The target was an HTH arsR-type domain-containing protein from Levilinea saccharolytica.

Target sequence: MESSVFSSEDINQFARELKAISEPNRLLLLEKIIEGVQSNHDLGEALQIAPNLISHHLGVLREAGLVTVERDAHDARWVYYSPNPEALENLRQAFGAFCDPQRIQPRCPMGGPQAEDGPD

Starting nanobody, numbered sequentially along the chain: QVQLQESGGGSVQAGGSLRLSCVASGSIFNVLFLDWYRQAPGKQRELVAGIDSLGKAEYGDFVKGRFTISRDNAKNTVYLQMDSLKPEDTAVYYCAALKEDSIYDPIQYWGHGTQVTVSS

Predicted complex (target, then binder):
């Protein structure tokens, strides 16, 4: 009866998040943002990645909901990136639940070739 | 290159309402915020309201609940509903976009502005 970890909406959201981080540069970007690097400039310096590529990857992470952007309180032209902690926690729990080795079921003899008489 | 075209300005008596529209076009990927600014004669341009790509809005302190920013993603249009207008709201209103570009720092793009005049 423990057949599915996800509703159909939840699995679609899980897939969108996985797609957003499936690229190595986006994984590294997200890691740096989690570690507190907050600006496109500092991220580009930290990863030695071209500015236009950084901007693209930040957009993908933002649209997936994994990072947020906020303005500086005193100068609306300055922005800072932060991880979305609720999204990260939801992703952590979904991934842990999906991949839990305790879910693994033995192969069902009734679902395959005719079961033989007795073991051995 | 982002192009911004405002409409909806005009004259109204104090206490009245106006709805401004701004259509954004061009290279709008990585537009982080769409904003309304205003500038009265002899005064500095000031942020009225801004809205991010996820629909989260922010307002200047002087707004005090009288204005509402919204967006229609299907039309790439941002709106400013202005209610309870005061003569002090008389200004040129500018649509602006804050975009991550190939340069590390975000770049602001500006519309040509639309005049709002509030008479006593």
């Amino acid at each position: 009866m423990e057949s599915s970890v996800f509703s159909s909406e939840d699995i679609n959201q899980f897939a969108r998040e996985l797609k957003a981080i499936s690229e190595p540069n986006r994984l590294l970007l997200l890691e740096k943002i989690i570690e507190g690097v907050q600006s496109n400039h500092d991220l580009g310096e930290a990863l030695q990645i071209a500015p236009n590529l950084i901007s693209h990857h930040l957009g993908v992470l933002r649209e997936a909901g994994l990072v947020t952007v906020e303005r500086d309180a005193h100068d609306a032209r300055w922005v800072y990136y932060s991880p979305n902690p609720e999204a990260l926690e939801n992703l952590r729990q979904a991934f842990g639940a999906f991949c839990d080795p305790q879910r693994i079921q033995p192969r069902c003899p009734m679902g395959g070739p005719q079961a033989e008489d007795g073991p051995d | 290159q982002v192009q911004l075209q405002e409409s909806g300005g005009g004259s109204v008596q104090a206490g009245g309402s106006l709805r401004l529209s701004c259509v954004a076009s061009g290279s709008i990927f990585n537009v982080l915020f769409l904003d309304w600014y205003r500038q009265a004669p002899g005064k500095q341009r000031e942020l009225v309201a801004g809205i991010d790509s996820l629909g989260k809005a922010e307002y200047g302190d002087f707004v005090k609940g009288r204005f509402t920013i919204s967006r229609d993603n299907a039309k790439n249009t941002v709106y400013l509903q202005m209610d309870s207008l005061k003569p002090e709201d008389t200004a040129v209103y500018y649509c602006a976009a804050l975009k991550e570009d190939s340069i590390y720092d975000p770049i602001q793009y500006w519309g040509h502005g639309t005049q709002v005049t509030v008479s006593s």

All structures and binding effects here were computed, and experiments would be needed to confirm them.

The first candidate, Tyr104His in CDR3, left predicted binding about the same. Tyrosine had rested against the target's Asn40, His41 and Pro51, whereas histidine found no lasting partner, suggesting that this packing contributed little. The starting nanobody remained the working design.

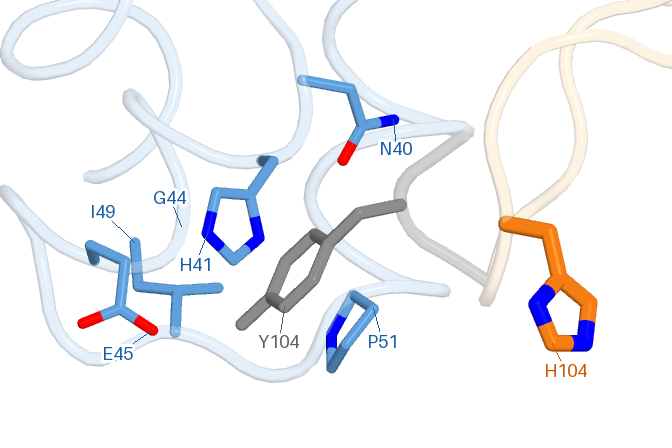
Tyr104His, with the old side chain gray, the new one orange, and target residues including Asn40, His41 and Pro51 blue. Each close-up shows one of several predicted models, with close polar atoms joined by dashes; the text follows the consensus of the predictions, so the two can differ.

Combining Ser53Asn and Leu54Phe in CDR2 with Leu98Ile and Asp101Ile in CDR3 was predicted to weaken binding greatly. Leu98 had lain against target Arg77, and the backbone of Asp101 had hydrogen-bonded to target Ser55. The candidate could not be placed reliably on the target, leaving the cause unclear.

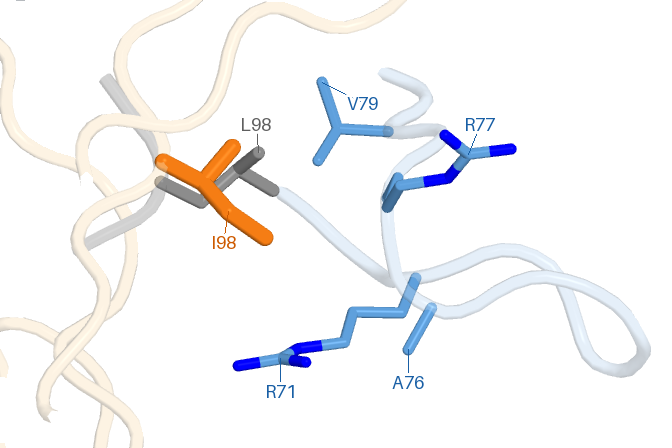
Leu98Ile beside target Arg71, Ala76, Arg77 and Val79.

With Leu54His in CDR2 and Tyr104Asn, Asp105Arg and Pro106Tyr in CDR3, predicted binding was stronger. Where leucine had only grazed target Arg62, His54 hydrogen-bonded to its backbone and packed against both it and Glu63. Arg105 gave up the aspartate's contact with target Trp78, but Asn104 and Tyr106 both reached that ring, and Tyr106 retained proline's contact with target Val79. No single mutation could be credited, and all four entered the working design.

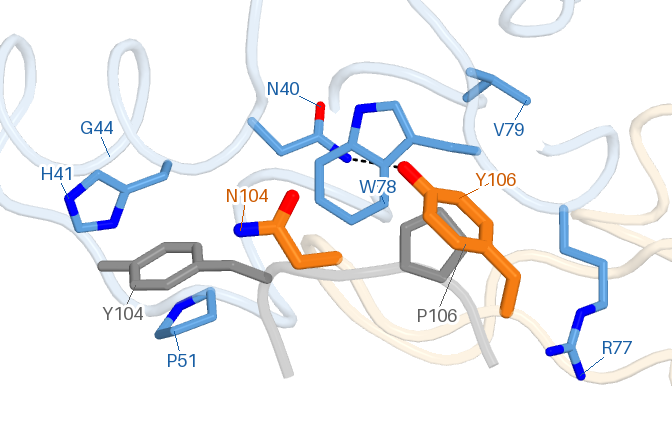
Tyr104Asn and Pro106Tyr near target Asn40, His41, Trp78 and Val79.

Asn30Glu in CDR1, Ser53Asp in CDR2, and Ser102Tyr and Ile103Thr in CDR3 were together predicted to be harmful. Asp53 gained a salt bridge to target Arg62, but Glu30 lost asparagine's hydrogen bonds to target Ser55 and Arg62. Tyr102 dropped a hydrogen bond to target Asn52, and the smaller Thr103 gave up isoleucine's fit against target Asn40, Pro51 and Ile54. The new charge pairing apparently could not repay these losses.

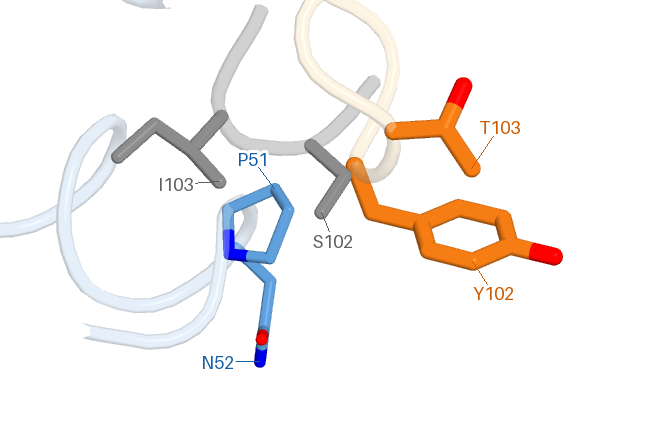
Ile103Thr and Ser102Tyr near target Pro51 and Asn52, with the old binder laid onto the new pose.

Tyr106Trp alone was predicted to weaken binding. The larger ring kept target Trp78 and Val79 and added Arg77, but the binder's Ile103 lost touch with target Ile54. Extra bulk at one CDR3 position may have disturbed the fit of another.

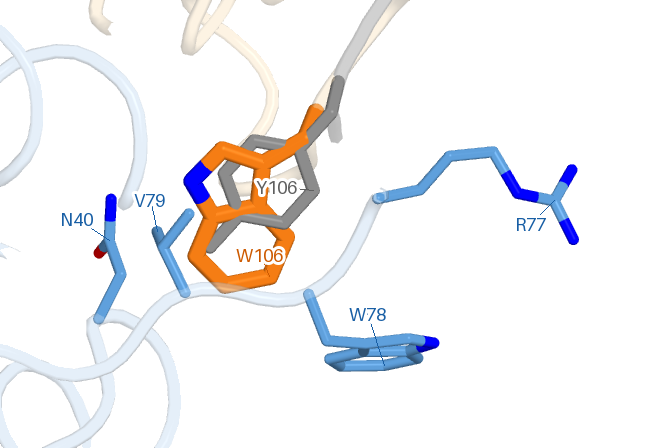
Tyr106Trp beside target Arg77, Trp78 and Val79.

Predicted binding was far weaker after Asn104Met. Asparagine had leaned on target Trp78, and no dependable complex emerged with methionine. Since tyrosine and histidine had both been accommodated in the original CDR3, the altered loop may have become more reliant on a short polar residue here.

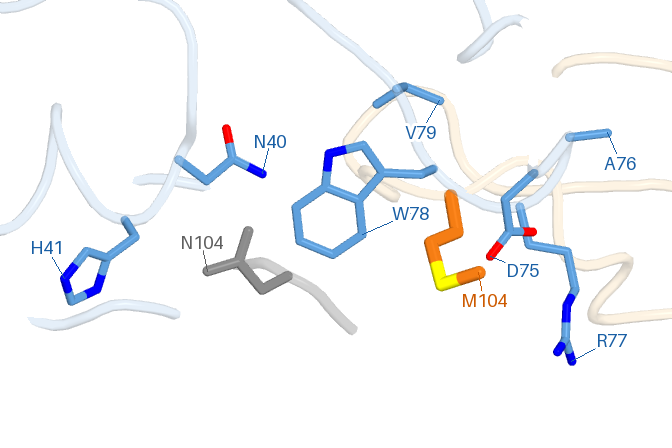
Asn104Met laid onto the earlier design's pose, near target Asn40, His41 and Trp78.

Ser102Lys in CDR3 was predicted to be harmless, but offered no clear gain and was not kept. Serine's hydrogen bond to the backbone of target Asn52 gave way to packing against target Pro51 and Asn52, plausibly an even trade made possible by lysine's long carbon chain.

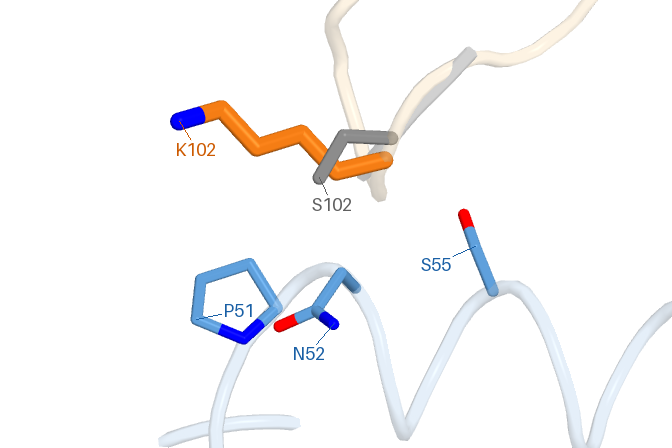
Ser102Lys beside target Pro51, Asn52 and Ser55.

Pairing Phe29Gln in CDR1 with Tyr106Trp made predicted binding much weaker. Phe29 had covered His56 and Gly59 on a target helix, where glycine leaves room for a ring. The candidate's placement was uncertain, but it fared worse than Tyr106Trp alone, suggesting that the phenylalanine mattered.

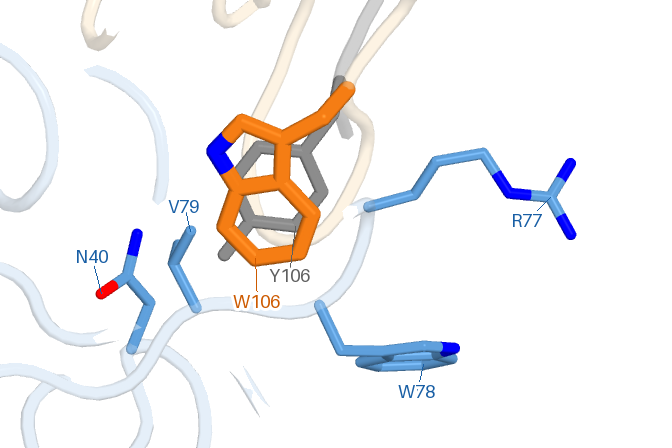
Tyr106Trp with target Asn40, Arg77, Trp78 and Val79.

Glu58Ala in CDR2 with Asn104Gln in CDR3 was predicted to be very harmful. Alanine removed the charge that had paired with target Arg71, while glutamine lengthened the side chain next to target Trp78. Either could have been responsible, and there was no trustworthy structure to consult.

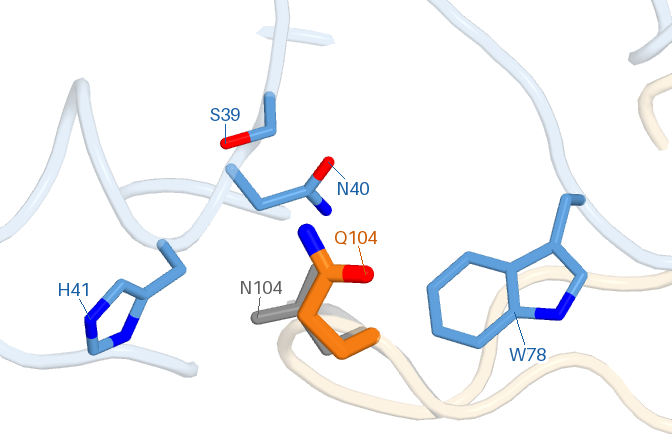
Asn104Gln near target Asn40, His41 and Trp78.

Asp52Asn in CDR2 and Tyr106Met in CDR3 were jointly predicted to strengthen binding. Aspartate had only brushed target Val69, but the binder's new Asn52 hydrogen-bonded to that strand residue's backbone, perhaps because an amide can donate a hydrogen bond where a carboxylate cannot. Flexible Met106 kept target Val79 and exchanged Trp78 for Arg77, and the binder's Leu32 also reached target Val69. Both mutations joined the working design, their separate contributions unknown.

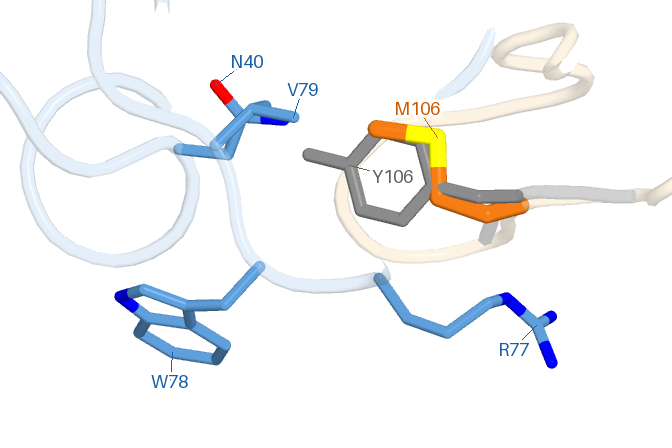
Tyr106Met beside target Arg77, Trp78 and Val79.

The next candidate carried Ser102Gly and Asn104Leu, and its predicted binding was far weaker. Leu104 packed against target Asn40 and His41, where asparagine now only skimmed Asn40, yet the binder's Phe29 lost target His56 and Glu63. A more flexible, more hydrophobic CDR3 may have shifted how the nanobody sat.

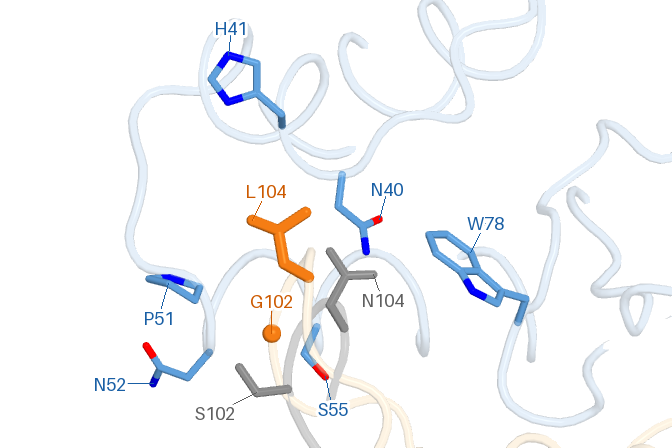
Ser102Gly and Asn104Leu near target Asn40, His41, Pro51 and Ser55.

On its own, Ser102Ala was predicted to weaken binding sharply. Neither residue made much direct contact, but the binder's Glu100 lost its hydrogen bond to target Ser55, and Phe29 again parted from target His56 and Glu63. The effect seemed indirect. Lysine had been tolerated earlier, so the missing hydroxyl was not a full explanation.

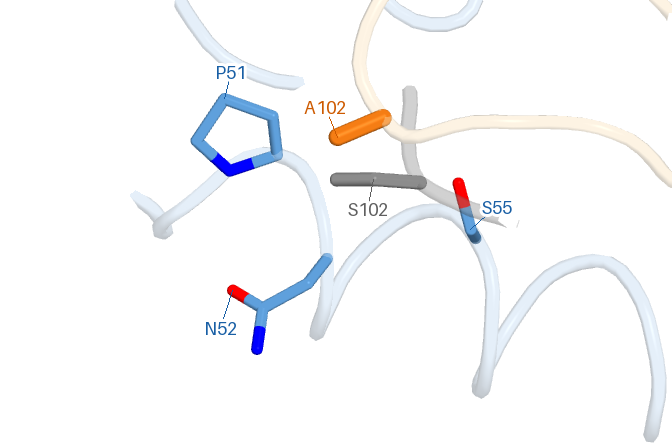
Ser102Ala beside target Pro51, Asn52 and Ser55.

Phe29Lys with Ser102Pro was predicted to be highly harmful. Pro102 made a backbone hydrogen bond with target Asn52, but Lys29 held none of the ring's contacts with target His56, Gly59 and Glu63. Its neighbour Asn30 also stopped bonding to target Ser55, consistent with the ring helping to seat CDR1.

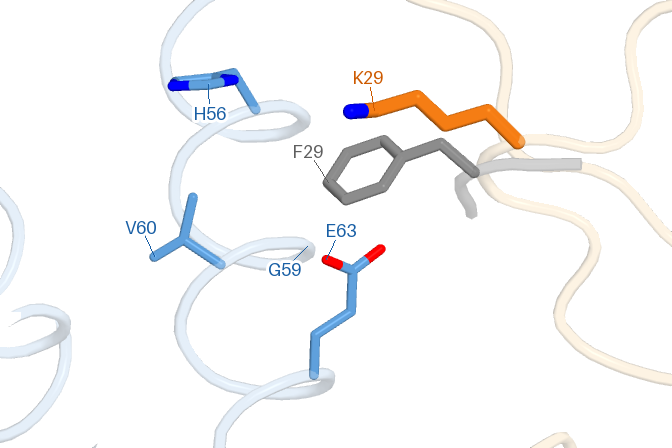
Phe29Lys near target His56, Gly59, Val60 and Glu63.

Predicted binding became much weaker when Phe29Arg, Asn30Phe and Phe33Leu in CDR1 accompanied the reversion Asn52Asp. These removed the ring on the target helix, the amide bonded to target Ser55 and Arg62, the ring lying along target Val69, Glu70 and Arg71, and the amide bonded to that strand. No reliable complex was obtained, so the losses could not be separated.

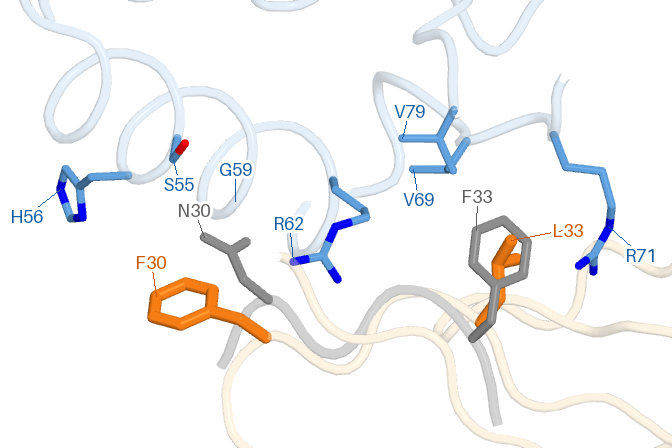
Asn30Phe and Phe33Leu near target Ser55, Arg62, Val69 and Arg71.

Ser53Gly in CDR2 plus Ile107Val in CDR3 gave weaker predicted binding. Ser53 had scarcely met target Arg62, and position 107 had no stable target contact before or after, so local contacts explained little. Backbone hydrogen bonds appeared elsewhere, but the binder's Phe29 lost target His56 and Glu63, and Asn30 lost its bond to the backbone of target Ser55.

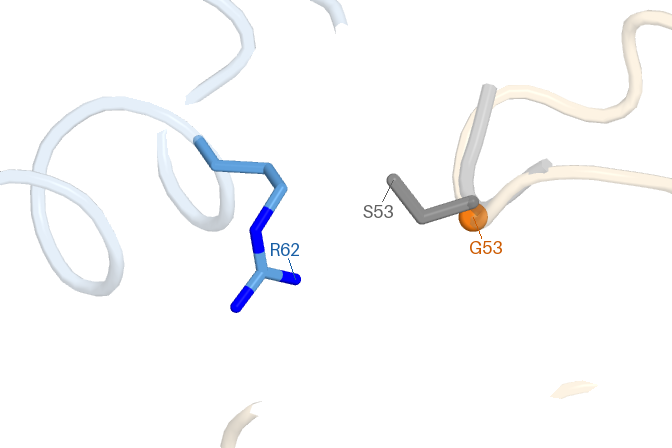
Ser53Gly beside target Arg62.

Met106Leu was predicted to be helpful and became part of the working design. Leucine stayed against target Arg77 while releasing Val79. Meanwhile, the binder's Asn104 gained hydrogen bonding and packing with target His41, and the backbone of Phe29 bonded to target Arg62. The shorter, branched side chain probably let other residues settle better, even though it touched less of the target itself.

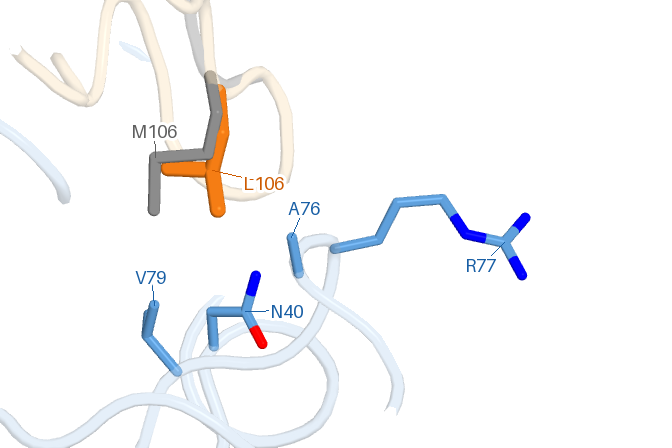
Met106Leu near target Ala76, Arg77 and Val79.

Four CDR3 mutations, Leu98Ile, Ile103Val, Asn104Leu and Leu106Val, were together predicted to weaken binding severely. Valine shortened the side chain at 103 that had nestled among target Asn40, Gly44, Pro51 and Ile54, and Leu104 lacked an amide to bond with target His41. Both were plausible causes, though the candidate's position on the target was too uncertain to tell.

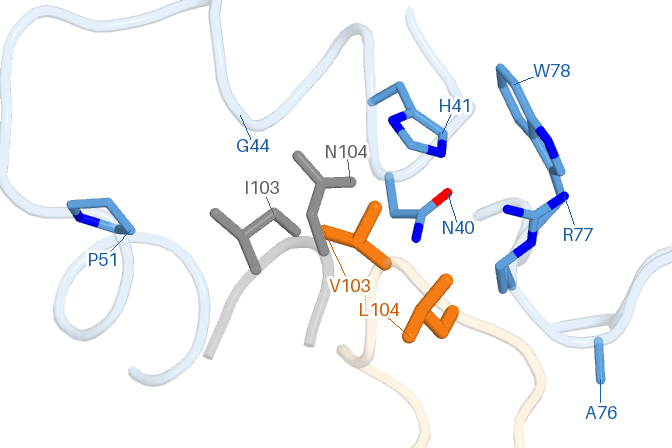
Ile103Val and Asn104Leu laid onto the earlier design's pose, near target Asn40, His41, Gly44 and Pro51.

The best design overall was the Met106Leu candidate, whose predicted binding was far stronger than the starting nanobody's. It differed from the start by Asp52Asn, Leu54His, Tyr104Asn, Asp105Arg and Pro106Leu.

Final sequence: QVQLQESGGGSVQAGGSLRLSCVASGSIFNVLFLDWYRQAPGKQRELVAGINSHGKAEYGDFVKGRFTISRDNAKNTVYLQMDSLKPEDTAVYYCAALKEDSINRLIQYWGHGTQVTVSS

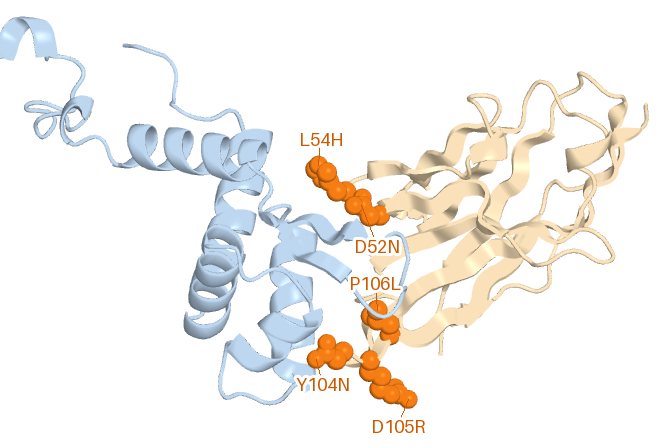
The whole final complex, with the target pale blue, the binder pale orange and side chains that differ from the start as orange spheres.

Against this target, the predictions favored an aromatic ring at binder position 29, lying on the target helix at His56 and Gly59, with an asparagine at 30 bonding to target Ser55 and Arg62. Along the target strand from Thr68 to Arg71, the favored binder offered hydrophobic Leu32 and Phe33, a neutral amide at 52 and histidine at 54. It also matched charges, with Asp35 and Glu58 facing target Arg71 and Lys56 facing target Glu70. None of these positions was tested alone.

In CDR3, the preferred design used Glu100 to bond with target Ser55 and Tyr81, and Ile103 to fill the patch around target Pro51. Single mutations supported serine or lysine over alanine at 102, asparagine over methionine at 104, and leucine over methionine at 106. The predictions argued against polar or charged replacements for Phe29, aliphatic residues at 104 and tryptophan at 106. They also disfavored new contacts that came at the expense of CDR1's hold on the target helix.